The target is a tautomerase cis-CaaD-like domain-containing protein.

Target sequence: MPLHRLYVPPNLYTPEEKSAIAKAITGVYSGLPTFYVVVVFVDVPKQNYFVGGEQTDRFLRIVVHHVARQFASDERKRNFMDRYEAALEPWTKRKGIDWEIQVAALDHVSWNENGIRPPLGDTEAEKLWKELNRPVPYEPEKGGFKTKL

Starting minibinder sequence: NRRRRRRREAAKLFRAIMFIAEALRSFRRKKAALAASGDGDDDDDDYYYYLSSEIAAMEAALEALIQEFFRVARQ

Every structure and binding outcome here is a computed prediction, not a measurement.

## Trial 1: R28K/D39S

With R28K/D39S in place, predicted binding stays about level. Binder position 28, in helix 1, and position 39, in the loop, make no lasting contact with the target before or after, which probably explains their tolerance. The starting sequence remains the working design.

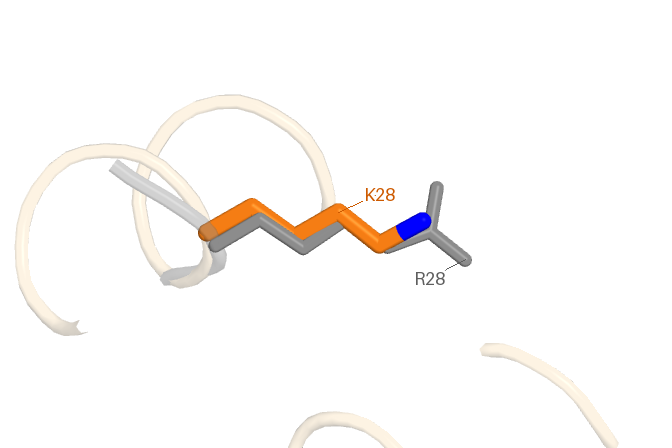
R28K, with the old side chain gray and the new one orange; target residues, blue in close-ups, are too distant to appear. Here and below, any dashes link polar atoms that lie close in one sampled model; the text follows the consensus of the predictions, so the two can differ.

## Trial 2: R15K/E68D

What R15K/E68D produces in the model is essentially unaltered binding. In helix 1, K15 keeps the salt bridge to target E131, and in helix 2, D68 keeps the one to target R134. Both sites appear to accept a shorter side chain of the same charge. Neither swap is carried forward.

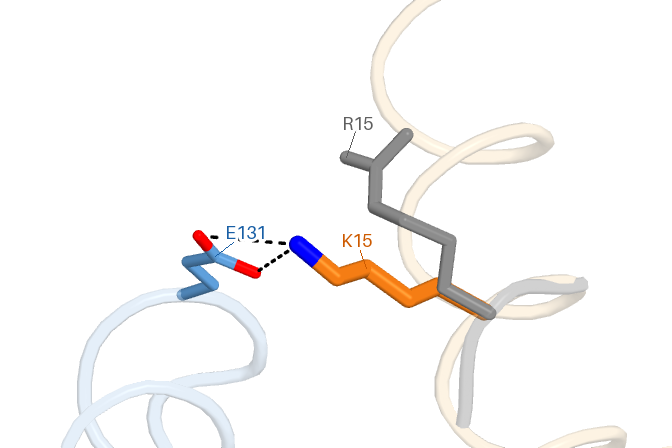
R15K beside target E131.

## Trial 3: A16M/E54R

The predicted effect of A16M/E54R on binding is severely detrimental. A16 in helix 1 rests against target L132, while E54 in helix 2 only grazes target L149. Methionine may crowd a spot that fits alanine, but the variant cannot be placed reliably, and the charge reversal could also contribute.

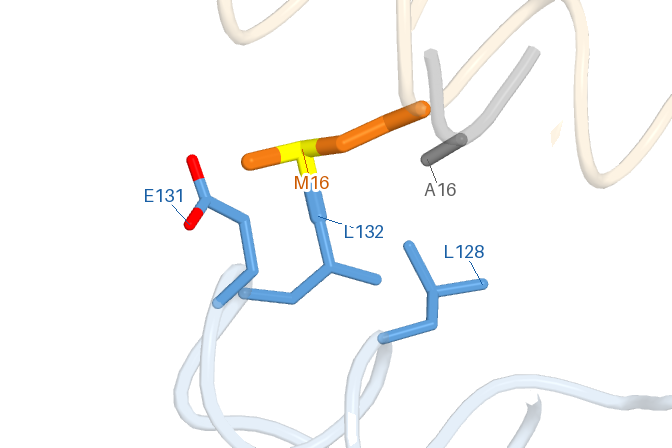
A16M with target L128, E131 and L132.

## Trial 4: F27Q/L65D

If F27Q/L65D is introduced, the computed verdict for binding is major impairment. D65 in helix 2 turns a glancing contact with target R134 into a salt bridge, but Q27 in helix 1 gives up the ring's packing against target E139 and P140. Despite a few new contacts elsewhere, binder A23 and S26 lose target E139, and binder K30 loses target E141. The ring may hold this whole stretch in place.

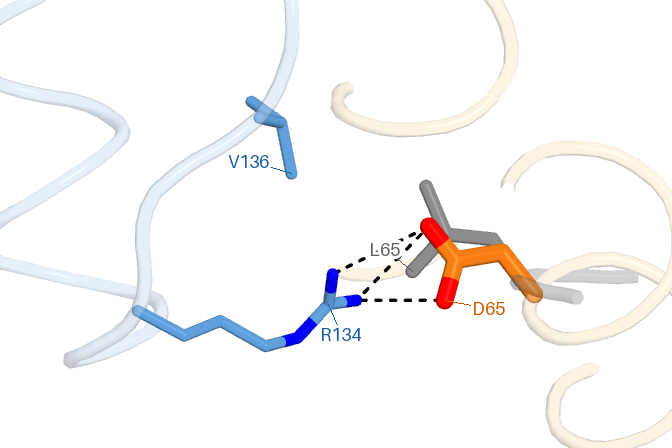
L65D with target R134 and V136.

## Trial 5: F19L/M58L

The F19L/M58L variant, modelled with the target, is seemingly a much weaker binder. In the working design, F19 in helix 1 nestles among target A125, L128, Y138 and K142, and M58 in helix 2 lies against target P137. The variant has no dependable placement. Leucine plausibly fills the ring's space poorly, though the two swaps are not tested apart.

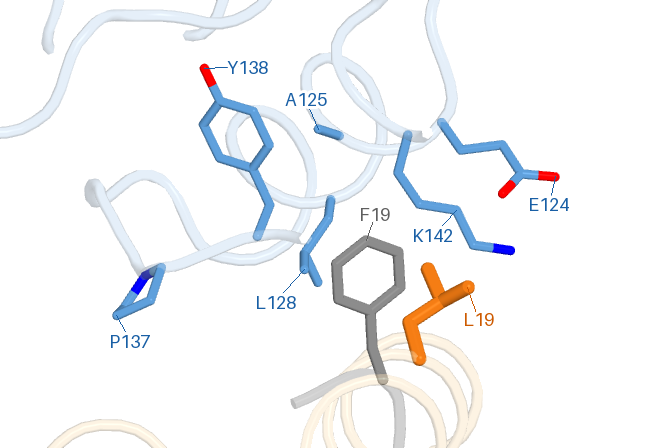
F19L among target E124, A125, L128, P137, Y138 and K142.

## Trial 6: R15Q/A57F

The predicted grip of the R15Q/A57F variant on the target loosens. Neutral Q15 trades the salt bridge to target E131 for packing against target L128. In helix 2, where alanine only brushes target P137, F57 presses on both that proline and target I116. The added nonpolar contact may not repay the lost charge pair.

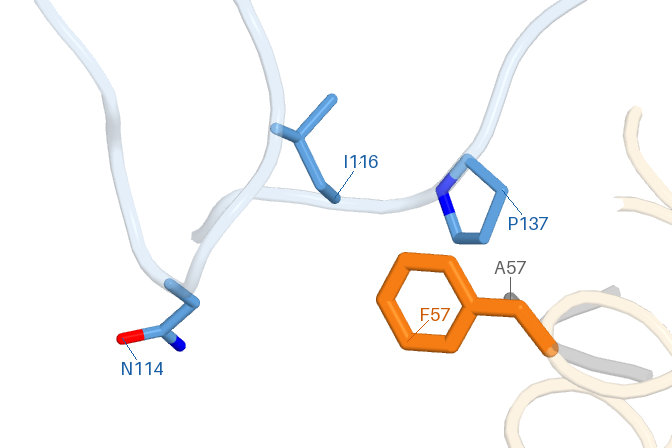
A57F with target N114, I116 and P137.

## Trial 7: F27Y/Y50E

With F27Y/Y50E in place, predicted binding falls steeply. Y27 preserves the packing against target E139 and P140. In helix 2, however, E50 loses both the tyrosine's contact with target K148 and its hydrogen bond to the backbone of target L149. Releasing the target's C-terminal tail is the likelier cause, although the new hydroxyl at 27 cannot be cleared.

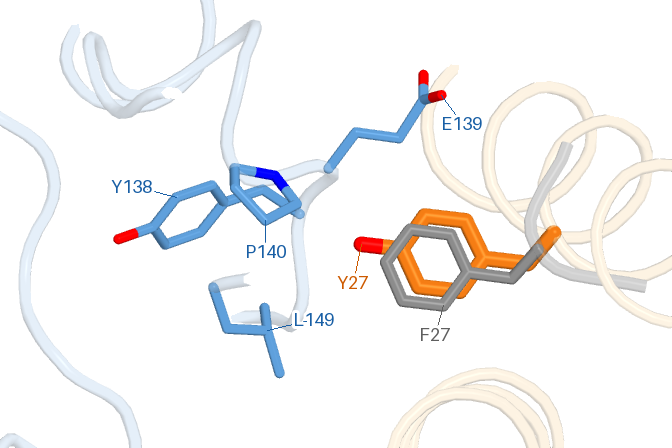
F27Y with target Y138, E139, P140 and L149.

## Trial 8: S26N/Y47R

What S26N/Y47R produces is weaker predicted binding. N26 in helix 1 retains serine's hydrogen bond to target E139 and adds packing there. Position 47 in helix 2 merely shifts its faint contact from target T147 to L149. Nearby, binder Y50 now leans on target L149 but loses its backbone hydrogen bond and its contact with target K148, a possible indirect cost.

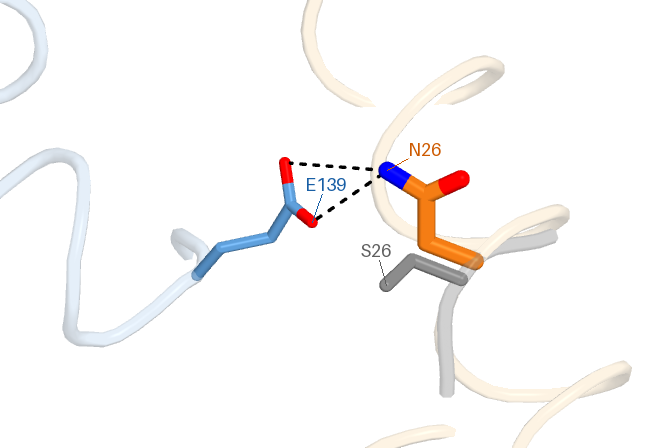
S26N beside target E139.

## Trial 9: K30R/E68F

The computed effect of K30R/E68F on binding is strongly detrimental. K30 in helix 1 and E68 originally form salt bridges with target E141 and R134, respectively. Arginine keeps the charge for the first, whereas phenylalanine cannot form the second. Without a trustworthy model of the new complex, the blame cannot be divided.

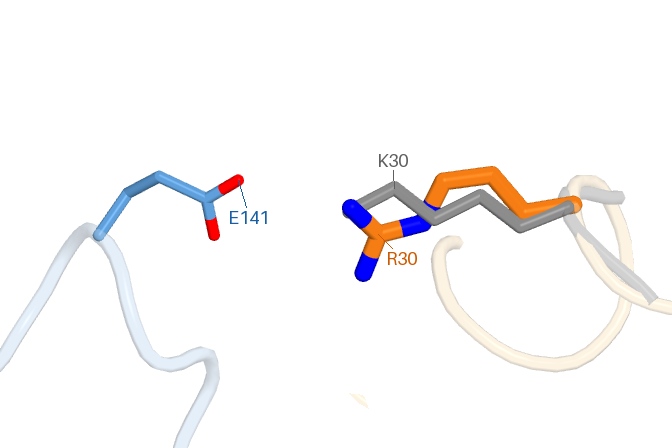
K30R near target E141, with the variant overlaid on the working design's pose.

## Trial 10: E22R/E68M

If E22R/E68M is introduced, the expected result is badly impaired binding. E22 in helix 1 only skims target E139, while E68 pairs with target R134. The variant's position is uncertain, so no new contacts can be read. Losing the acid at 68 is a feature shared with trial 9, and it is a plausible cause given that aspartate is tolerated.

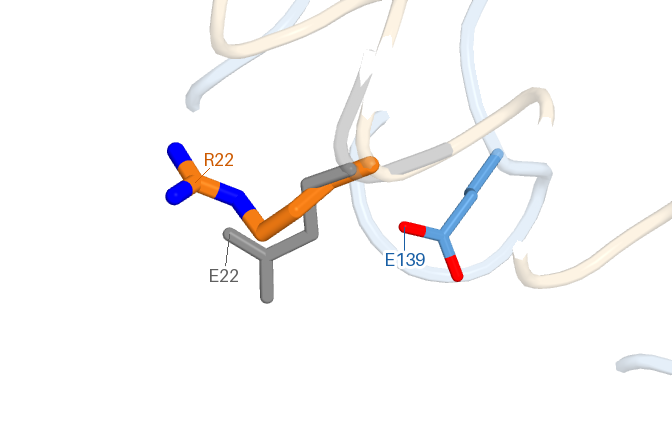
E22R beside target E139.

## Trial 11: I20V/K30R

In the modelled complex, the I20V/K30R variant appears to be a weaker binder. V20 in helix 1 still meets target V136. R30 keeps the bridge to target E141, adds one to target E139 and reaches target T147. Yet binder F27 loses target E139, and binder Y50 lets go of the tail. The extra salt bridge seems not to offset these disturbances.

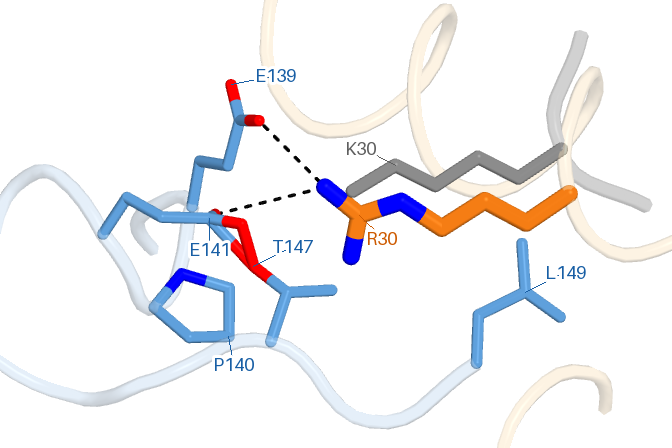
K30R with target E139, P140, E141, T147 and L149.

## Trial 12: K12L/M58Y

The computed grip of the K12L/M58Y variant loosens sharply. Beforehand, K12 in helix 1 lies along target E131 and M58 against target P137; afterwards, no convincing arrangement emerges. Tyrosine may be too bulky beside the proline, and leucine removes a positive charge near an acid, so either could be responsible.

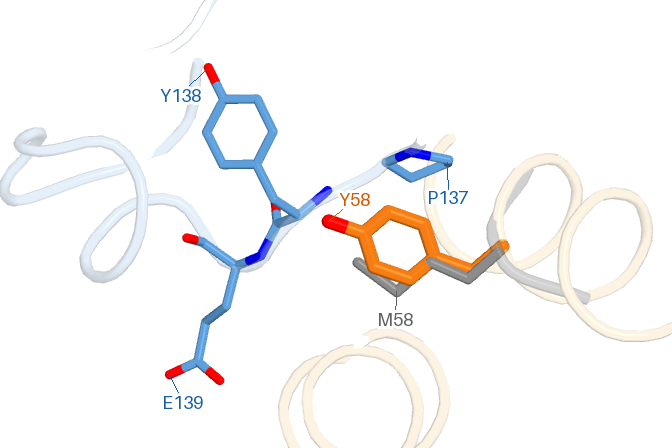
M58Y with target P137, Y138 and E139.

## Trial 13: R15N/K30Y

With R15N/K30Y in place, modelled binding drops a long way. The salt bridges to target E131 and E141 both disappear, with N15 scarcely reaching its former partner. Y30 settles against target K148 and L149, while binder Y50 loses its hold on those residues, suggesting that the two rings compete for the tail.

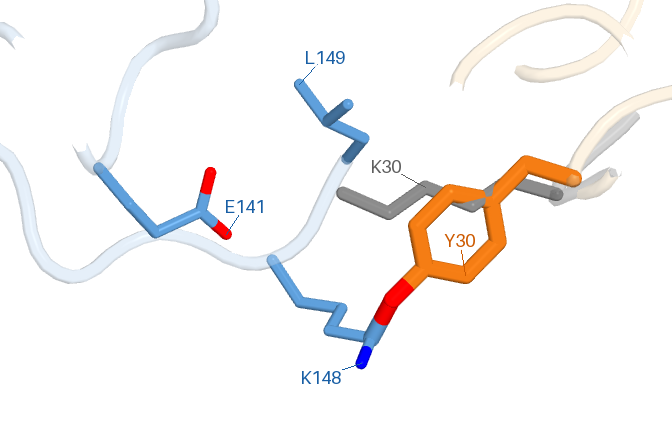
K30Y with target E141, K148 and L149.

## Trial 14: I20V/F70A

What I20V/F70A produces in the prediction is weaker binding. V20 keeps target V136 and adds target P137, while position 70 in helix 2 has no stable target contact either way. As in trial 11, binder F27 loses target E139 and binder Y50 loses the tail. The repetition suggests that shortening I20 shifts how the binder sits, though I20V is never tested alone.

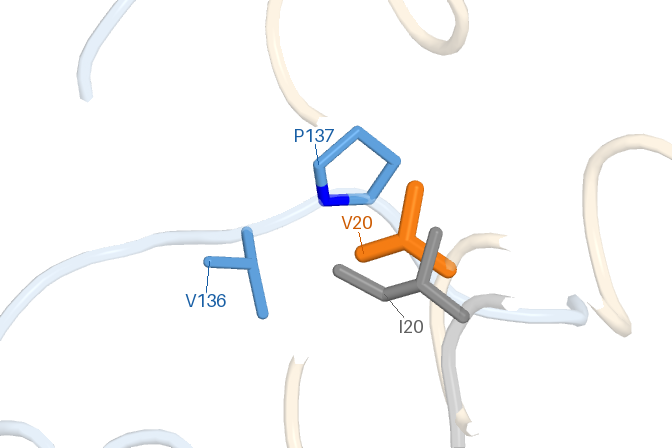
I20V with target V136 and P137.

## Trial 15: A16G/S53R

The predicted effect of A16G/S53R on binding is favorable. Alanine's packing against target L132 gives way to glycine's light touch on target L128 and L132. Position 53 in helix 2 holds no steady contact as serine or arginine. Glycine usually costs helix stability, but here it might let helix 1 seat more comfortably, which would fit the A16M result. The contacts alone do not explain the gain. Both swaps enter the working design.

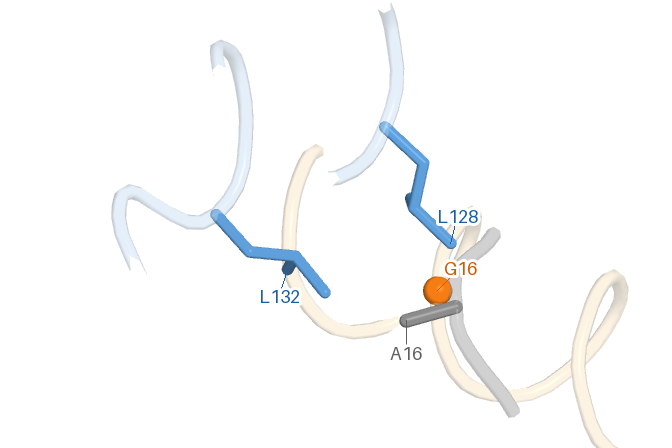
A16G with target L128 and L132.

## Trial 16: F19R/F27L

If F19R/F27L is introduced, the predicted verdict is severe impairment relative to the new working design. There, F19 contacts target E124, A125, L128, Y138 and K142, and F27 covers target E139 and P140. The variant finds no reliable binding position. Removing both rings and putting a charge into a partly nonpolar site probably undermines the central packing.

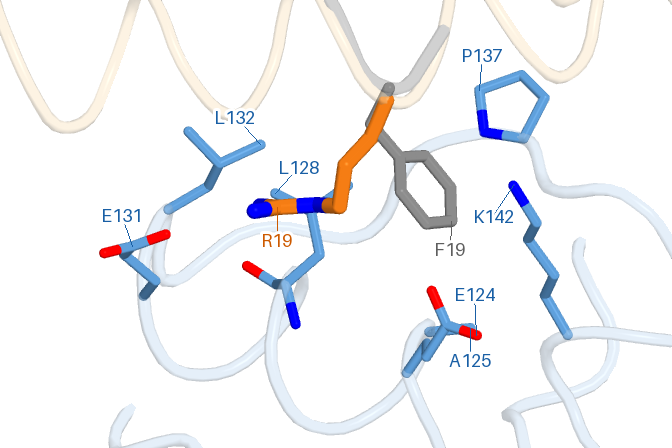
F19R overlaid on the working design's pose, among target residues including E124, A125, L128 and K142.

## Trial 17: N1G/K30R

Modelled with the target, the N1G/K30R variant looks like a weaker binder. Position 1, at the binder's nonhelical tip, has no persistent contact in either form. R30 again bridges to target E139 as well as E141, and it touches target L149, while binder Y50 loses target K148. This is the clearest hint that arginine at 30 intrudes on the tail contact.

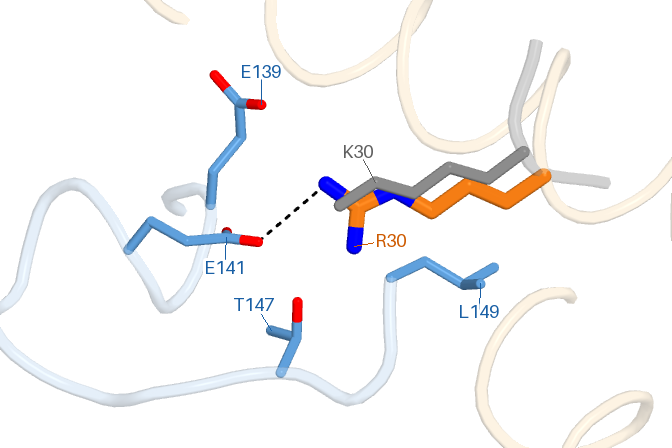
K30R with target E139, E141, T147 and L149.

## Trial 18: M58S/A64D

The predicted grip of the M58S/A64D variant on the target tightens. S58 only brushes target P137, against which methionine packs, and position 64 in helix 2 has no steady contact before or after. Binder L65 gains packing against target R134, while binder A23 and F27 lose target E139. A smaller residue at 58 may let helix 2 settle differently, but the contacts do not establish which swap helps. Both join the working design.

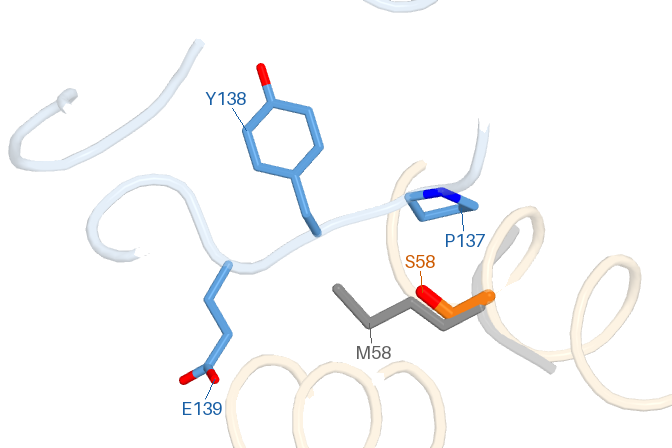
M58S with target P137, Y138 and E139.

## The final design

The best design overall carries A16G/S53R/M58S/A64D. It is predicted to bind better than the start, and its interface is modelled with confidence.

Final sequence: NRRRRRRREAAKLFRGIMFIAEALRSFRRKKAALAASGDGDDDDDDYYYYLSREIAASEAALEDLIQEFFRVARQ

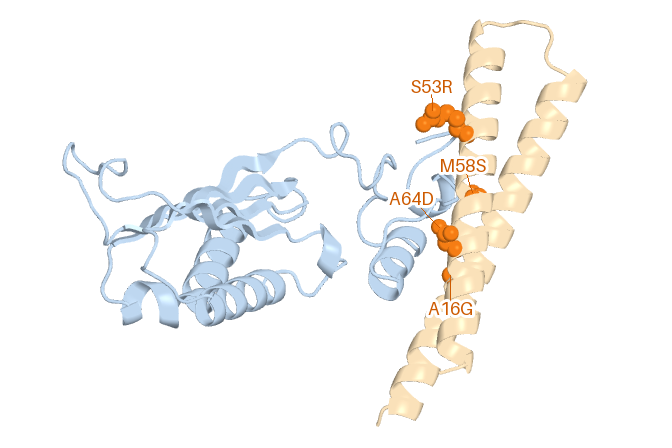
The final complex, with the target pale blue, the binder pale orange and side chains that differ from the start as orange spheres.

## What this target wants

Because the swaps come in pairs, preferences at single positions are inferences. The predictions favor aromatic packing from binder F19 in the site around target L128 and Y138, F27 on target P140, and Y50 on target K148, with a hydrogen bond to the target's L149 backbone. Isoleucine appears preferable to valine at binder position 20, against target V136.

Around this packing, they favor complementary polar groups on the binder: arginine or lysine at 15 for target E131, lysine at 30 for target E141, and glutamate or aspartate at 68 for target R134. In the final model, binder S26 also hydrogen-bonds to target E139, and binder E22 pairs with target K142, although it sits near the like charge of target E139.

Small residues at binder positions 16 and 58 accompany the predicted gains. The predictions argue against adding bulk there, removing the aromatic anchors or neutralizing the salt bridges. They also disfavor new contacts gained at the expense of binder Y50, since every variant seen to disturb its hold on the target's tail is predicted to bind more weakly.